User: The target is a TIR domain-containing protein from Asteraceae.

Target sequence: MSSTPTSSVQKSFKHEVFLSFRGEDTRKNFVDHLYHALHSKGITTYKDDKNITKGGKIDDQLLRSIEESRLFIIVFSKNYANSSWCLDELVKIMECQKMKEHTAYPIFYDVEPTEVRHQTGAVKRAFVKHEKEDDAERWRDALKEAARSGWVGVEDHF

Starting binder: DDEEEERQFRLILRILEVFQELAEEFVKKADDDDDDDDDDEEEEEERRFVLAFIRGELNHAKKVFKRANPAQKPELAKYKSSAYAFYIRVYAQ

Modelled complex:
Amino acid sequence: MSSTPTSSVQKSFKHEVFLSFRGEDTRKNFVDHLYHALHSKGITTYKDDKNITKGGKIDDQLLRSIEESRLFIIVFSKNYANSSWCLDELVKIMECQKMKEHTAYPIFYDVEPTEVRHQTGAVKRAFVKHEKEDDAERWRDALKEAARSGWVGVEDHF
Amino acid sequence: DDEEEERQFRLILRILEVFQELAEEFVKKADDDDDDDDDDEEEEEERRFVLAFIRGELNHAKKVFKRANPAQKPELAKYKSSAYAFYIRVYAQ
Repeated sequence: MSSTPTSSVQKSFKHEVFLSFRGEDTRKNFVDHLYHALHSKGITTYKDDKNITKGGKIDDQLLRSIEESRLFIIVFSKNYANSSWCLDELVKIMECQKMKEHTAYPIFYDVEPTEVRHQTGAVKRAFVKHEKEDDAERWRDALKEAARSGWVGVEDHF
Repeated sequence: DDEEEERQFRLILRILEVFQELAEEFVKKADDDDDDDDDDEEEEEERRFVLAFIRGELNHAKKVFKRANPAQKPELAKYKSSAYAFYIRVYAQ
């Protein structure tokens, strides 16, 4: 007989890891190598390939996949913030992270954490087309929070 | 609740180990190409990426170590020492 605590504590997650990334930006198939390395360790991983070939809005199935993932690996890159798909994923990820059962794990692929946190440099240029969107402030807040939570400059805190 | 925190710790530790192995593979691939071509900008860019990536790994490990309970700290300290040694090795090149 199954116990009631399991049903009240967010049952088993369908995936241990959810990968959020902008496929156009990664060199030498970094995300594919990461996916394969996770797989070789038996870590069930959702790789969202749709943002590479589809410029649409995220749907309920994707939102559910995010909710059912224990940890989110977010690969920030120069053009991550150009994609409204990625930004919508990020907003949902940061909403889930506020719950104690989820963890966000940012990676800064050829961008500095401060560029993401403050939307400067390449990230500012990538975000420019979104500046008039109703969601712009939600997206900016998600970028700031995702990059704030774990990262400081190398020279200061190693 | 305690079981969930232990699951999160174990997942994070496994992910840190994956990231270190991945960084080591990037360095190995860059070394294999060094002598064949003098495309210095691509090599420097890859070295810069690997250093930034390892630095990010060490910052994550430090954050996890700060939150870890006493039973978890020895495993994290071992990872941090290994990752730091790797970072110094790449940086010194």

All structures and outcomes here are computed predictions, not laboratory measurements.

The first variant makes the binder edits L11F and E21N. L11 lies against target E16, I43, R70 and L71, while E21 forms a salt bridge with target K41. What happens?

Expert: The predicted effect is negative, so the starting design remains the incumbent. F11 loses target I43, and N21 only grazes K41. The ring may fit less well than leucine, or the lost charge may matter.

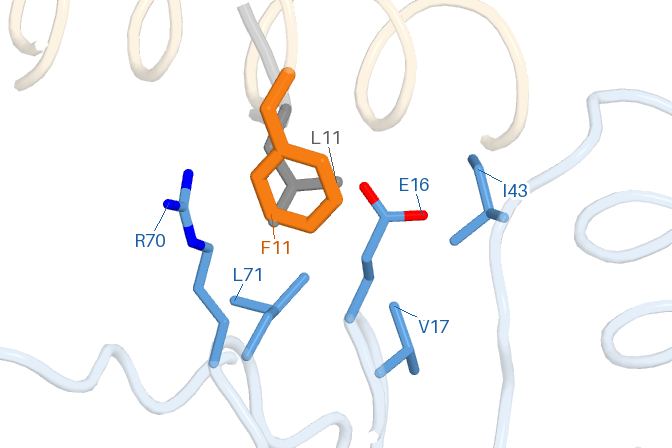
L11F beside target E16, I43, R70 and L71, with the old side chain gray, the new one orange and target residues blue. Dashes in these pictures mark polar contacts in a single prediction; the text counts only contacts that most of the models share.

User: What about L58I, N59G and K80I? In helix 2, L58 touches target F158 and N59 touches target W151. K80, in helix 3, has no lasting partner.

Expert: This variant is predicted to strengthen binding and becomes the incumbent. None of the new residues holds a steady contact, though binder F26 gains target H33 and binder E57 gains target Y105. Any benefit is probably indirect.

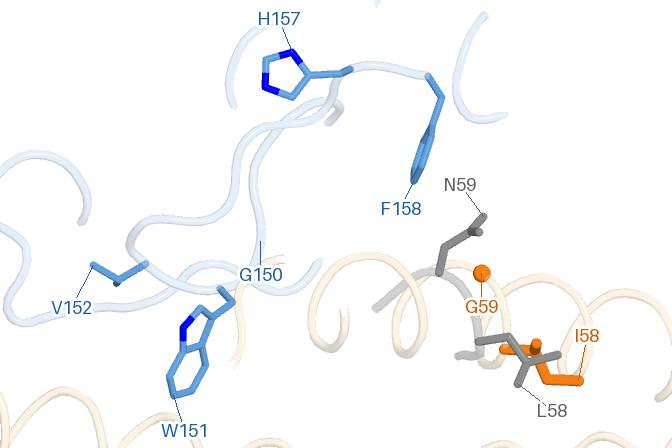
N59G and L58I near target W151 and F158.

User: Next come F9W, I15A and E21R, all in helix 1. F9 has no stable contact, I15 rests on target L71 and I73, and E21 pairs with target K41.

Expert: They are predicted to diminish binding sharply, leaving no reliable placement for the binder. Alanine may underfill a hydrophobic patch, and arginine may repel K41, but the edits cannot be separated.

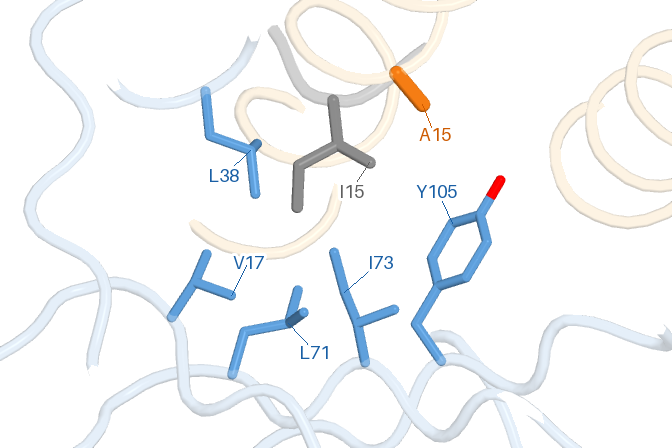
I15A overlaid on the incumbent's pose, near target L71, I73 and Y105.

User: And K63N with V64S? K63 currently has no steady partner, and V64 touches target W151.

Expert: The predicted effect is about neutral, and the incumbent stays. N63 brushes target S149 and G150, and S64 hydrogen-bonds to target Y105. Polar gains perhaps offset the nonpolar contacts lost here and along helix 1.

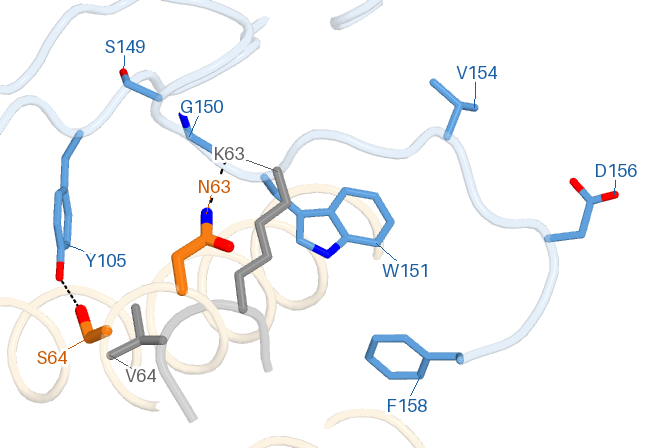
K63N and V64S near target Y105, S149, G150 and W151.

User: How do R7D, L11E and E57K fare? R7 sits against the like-charged target R70, L11 contacts target E16, R70 and L71, and E57 hydrogen-bonds to target Y105.

Expert: The predicted effect is strongly negative, and the complex cannot be modelled with confidence. D7 should complement R70, but E11 would put a charge beside hydrophobic L71 and acidic E16, a plausible liability. K57 could contribute too.

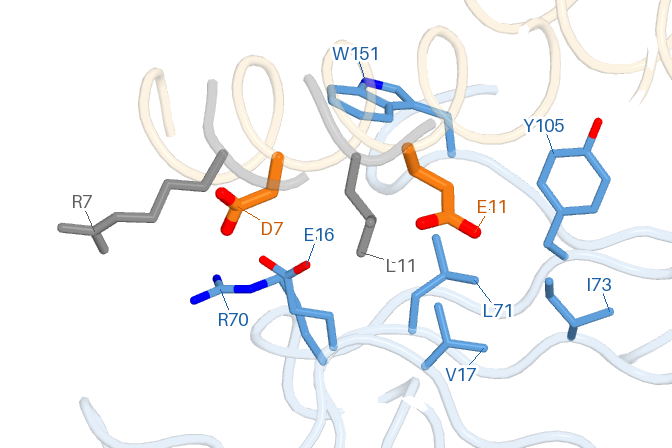
L11E and R7D overlaid on the incumbent's pose, near target E16, R70 and L71.

User: Consider F19D, G56A and K62R. F19 lies against target L34, Y105 and I107; the other two make no regular contact.

Expert: Together they are predicted to boost binding, and all are carried forward. D19 trades nonpolar contacts for a hydrogen bond to target Y105, which binder I15 now also touches. A56 and R62 have no steady partners, although alanine may stabilize helix 2 better than glycine. Which edit helps is unresolved.

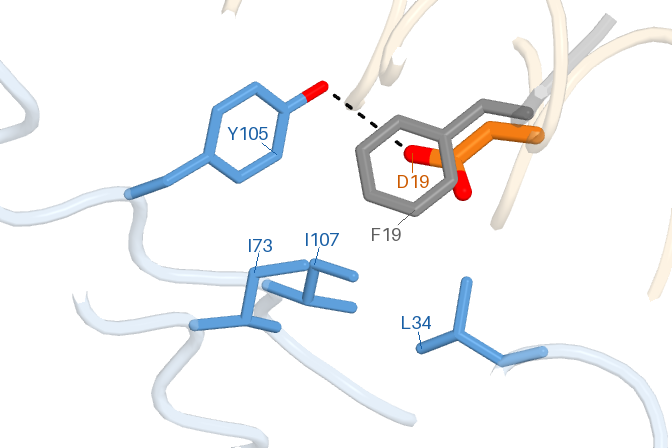
F19D beside target L34, Y105 and I107.

User: What of D19S, F26Y and F53K? D19 has that bond to target Y105, F26 touches target F30 and H33, and F53 touches target F30 and I107.

Expert: This combination is predicted to weaken binding greatly, and no dependable pose emerges. Lysine on the hydrophobic surface that F53 covered is a likely culprit, though not an isolated one.

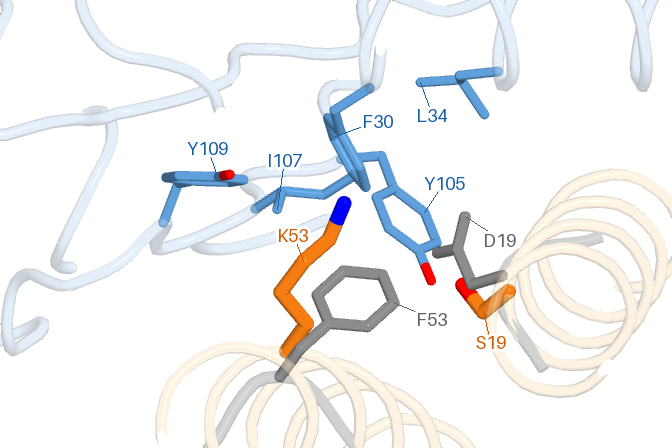
F53K and D19S overlaid on the incumbent's pose, near target F30, Y105 and I107.

User: Suppose the edits are F49Y and R67W. F49 nestles against target F30 and Y109, and R67 against target W151.

Expert: The pair is predicted to diminish binding. Y49 moves to target R27 and D110, hydrogen-bonding to the latter, while W67 meets target V154 and F158. The new contacts apparently fail to repay the loss of aromatic partners.

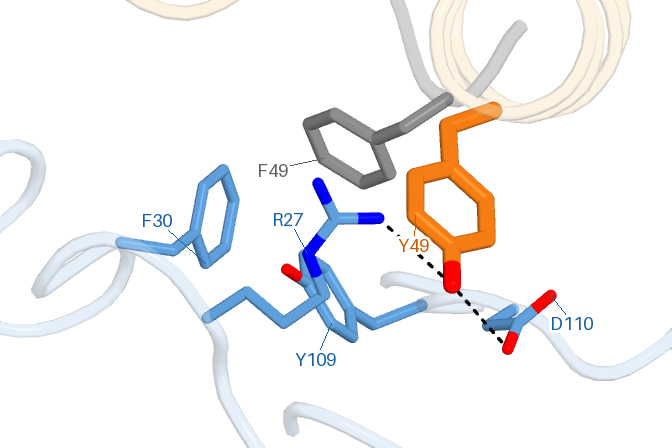
F49Y among target R27, F30, Y109 and D110.

User: How about L16W and H60F? L16 only skims target Y105, and H60 leans on that same tyrosine.

Expert: The predicted effect is positive, making this the new incumbent. W16 lies against target Y105 and hydrogen-bonds to it, while F60 covers both T103 and Y105. Larger nonpolar rings from two helices probably bury this part of the target's strand better.

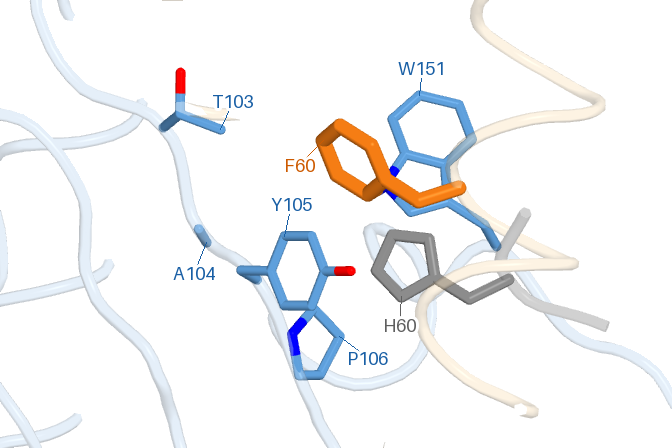
H60F beside target T103 and Y105.

User: Now E25K, E45L and A52T. E25 hydrogen-bonds to target H33, E45 forms a salt bridge with target R27 and touches F30, and A52 meets target Y109.

Expert: These are predicted to weaken binding substantially. K25 loses its partner, L45 touches R27 without pairing charges, and T52 still meets Y109. Removing two acidic partners for the target is the likeliest explanation.

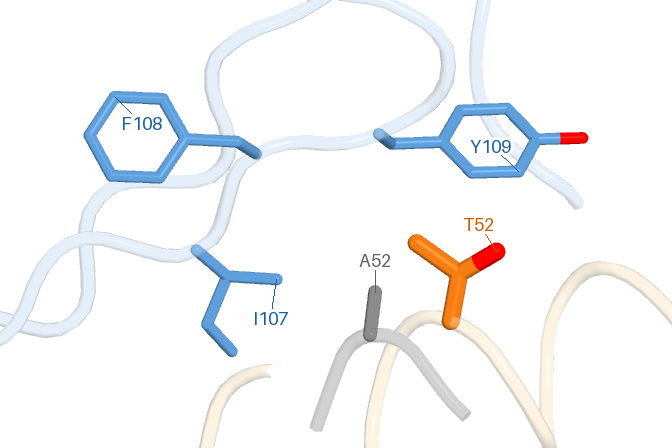
A52T beside target I107, F108 and Y109.

User: What follows from I15V, A52T and F60N? I15 contacts target L71 and I73, A52 target Y109, and F60 target T103 and Y105.

Expert: A strongly negative predicted effect. The binder shifts: V15 touches target I73 and Y105, T52 grazes E112, and N60 moves to G150. Binder R48 also loses its salt bridge to target D110. Losing the ring at 60 may loosen helix 2.

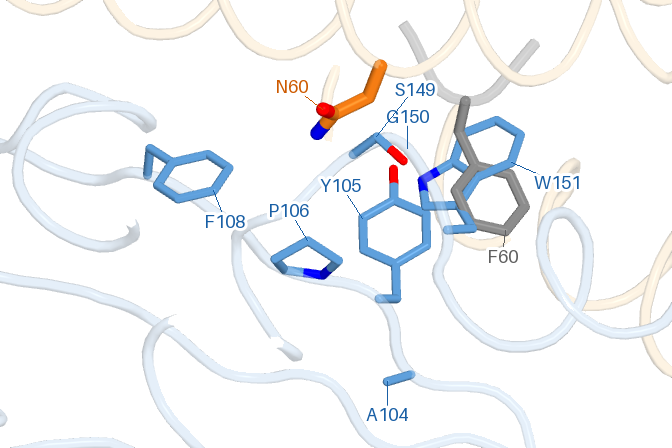
F60N near target Y105, G150 and W151.

User: Take E45L with F60N. E45 engages target R27 and F30, and F60 covers target T103 and Y105.

Expert: The variant is predicted to diminish binding severely. The binder adopts a different pose, in which neither new residue keeps a target contact. Helix 2 seems to have lost two separate anchors.

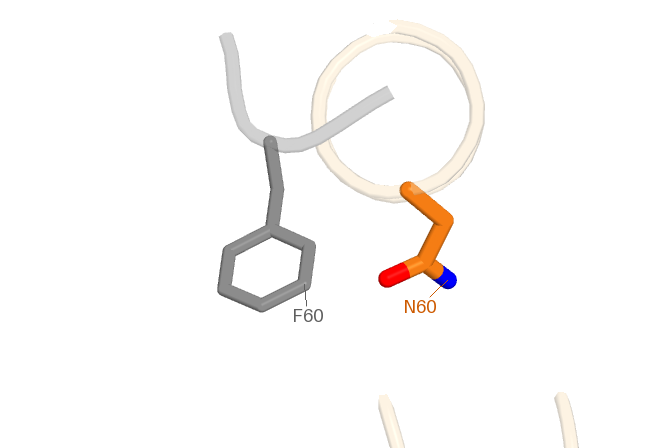
F60N with the incumbent overlaid on the variant's pose, and no target residue near enough to draw.

User: And A52T with F60N, changing the residues that face target Y109 and target T103 and Y105, respectively?

Expert: That is predicted to weaken binding, though less drastically. In a shifted pose, T52 skims target V111 and E112, N60 touches G150 and W151, and binder W16 loses target Y105. The milder penalty without I15V suggests that isoleucine helps in this background.

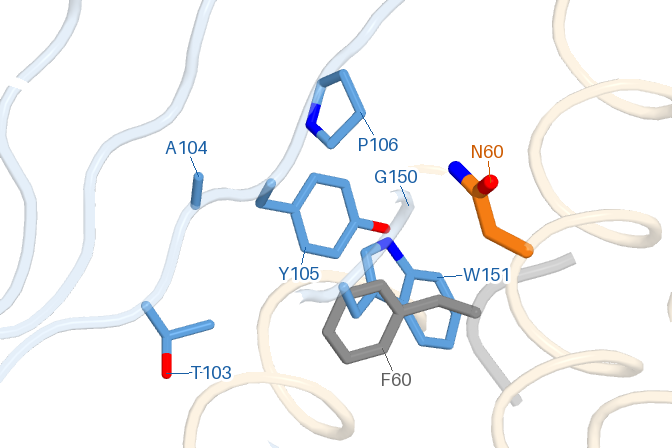
F60N near target T103, Y105, G150 and W151.

User: What about V27A with F60N? V27 has no steady target contact, while F60 lies on target T103 and Y105.

Expert: The predicted effect is negative by a wide margin. A27 stays off the target, and N60 again slides to target G150 as the pose shifts. F60N never appears alone, but its repeated losses suggest that a small polar side chain suits this spot poorly.

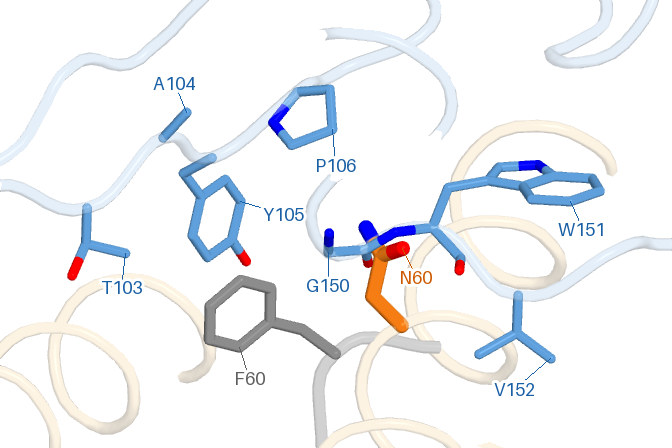
F60N near target T103, Y105 and G150.

User: Another variant has I15V, E21V and F60M. I15 touches target L71 and I73, E21 pairs with target K41, and F60 touches target T103 and Y105.

Expert: Predicted binding is essentially unchanged, so the incumbent holds. V15 meets target Y105, V21 meets A37, and M60 meets Y105 and G150. Methionine probably supplies the nonpolar bulk that asparagine lacks, and the K41 salt bridge looks dispensable here.

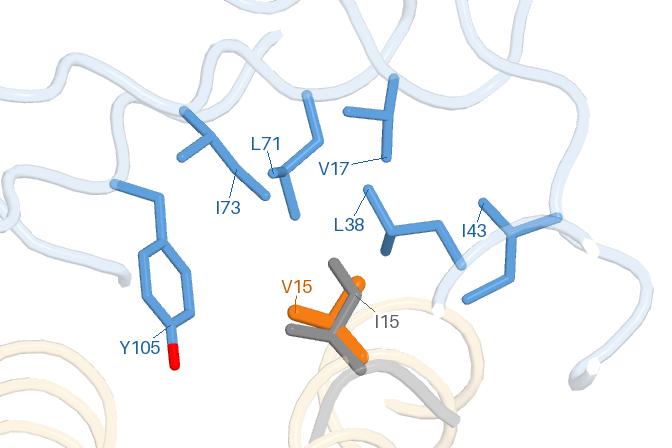
I15V near target L71, I73 and Y105.

User: What happens with W16L and V18F? W16 touches and hydrogen-bonds to target Y105, and V18 sits among target A37, L38 and K41.

Expert: They are predicted to diminish binding heavily. L16 has no lasting contact, F18 keeps target A37 and L38 but loses K41, and binder I15 loses target I73. Earlier incumbents tolerated leucine at 16, so crowding by F18 may add to the cost of removing the tryptophan.

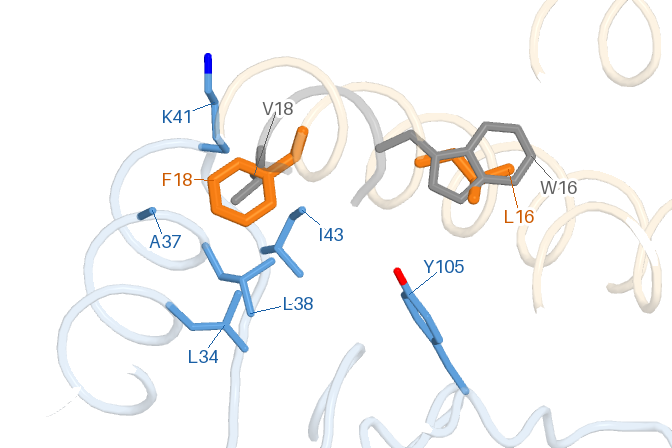
V18F and W16L near target A37, L38, K41 and Y105.

User: Which design is best overall, and what does this target want?

Expert: The best carries L16W, F19D, G56A, L58I, N59G, H60F, K62R and K80I. Its interface is confidently modelled, and it is predicted to bind far better than the start.

Final binder: DDEEEERQFRLILRIWEVDQELAEEFVKKADDDDDDDDDDEEEEEERRFVLAFIRAEIGFARKVFKRANPAQKPELAKYISSAYAFYIRVYAQ

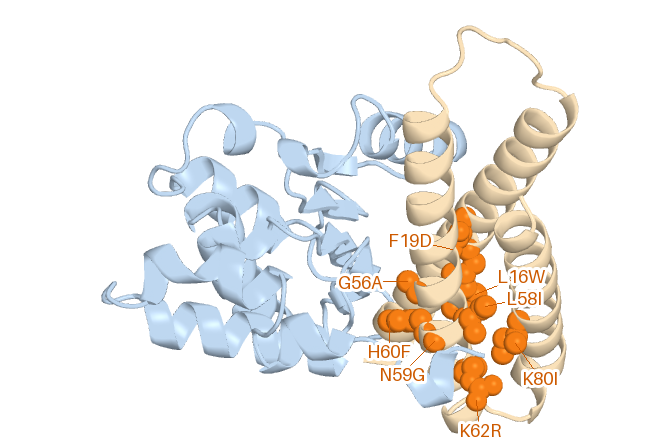
The final complex, with the target pale blue, the binder pale orange and side chains that differ from the start as orange spheres.

The predictions favor a hydrophobic interface with charged edges, though grouped edits make each assignment an inference. In binder helix 1, they favor aliphatic L11 and I15 over target L71 and its neighbors, and compact V18 against target A37 and L38. Target Y105 is best served by binder W16 together with a bulky nonpolar residue at 60, phenylalanine or possibly methionine.

In helix 2, they favor F49 against target F30 and Y109, F53 against target L34 and I107, and a small residue at 52. At the edges, binder E25 pairs with target H33, E45 with R27, and R48 with D110; binder E21 appears more replaceable.

The predictions argue against charges at binder positions 11 and 53, alanine at 15, a large ring at 18, tyrosine at 49, asparagine at 60, and removing the acids at 25 and 45.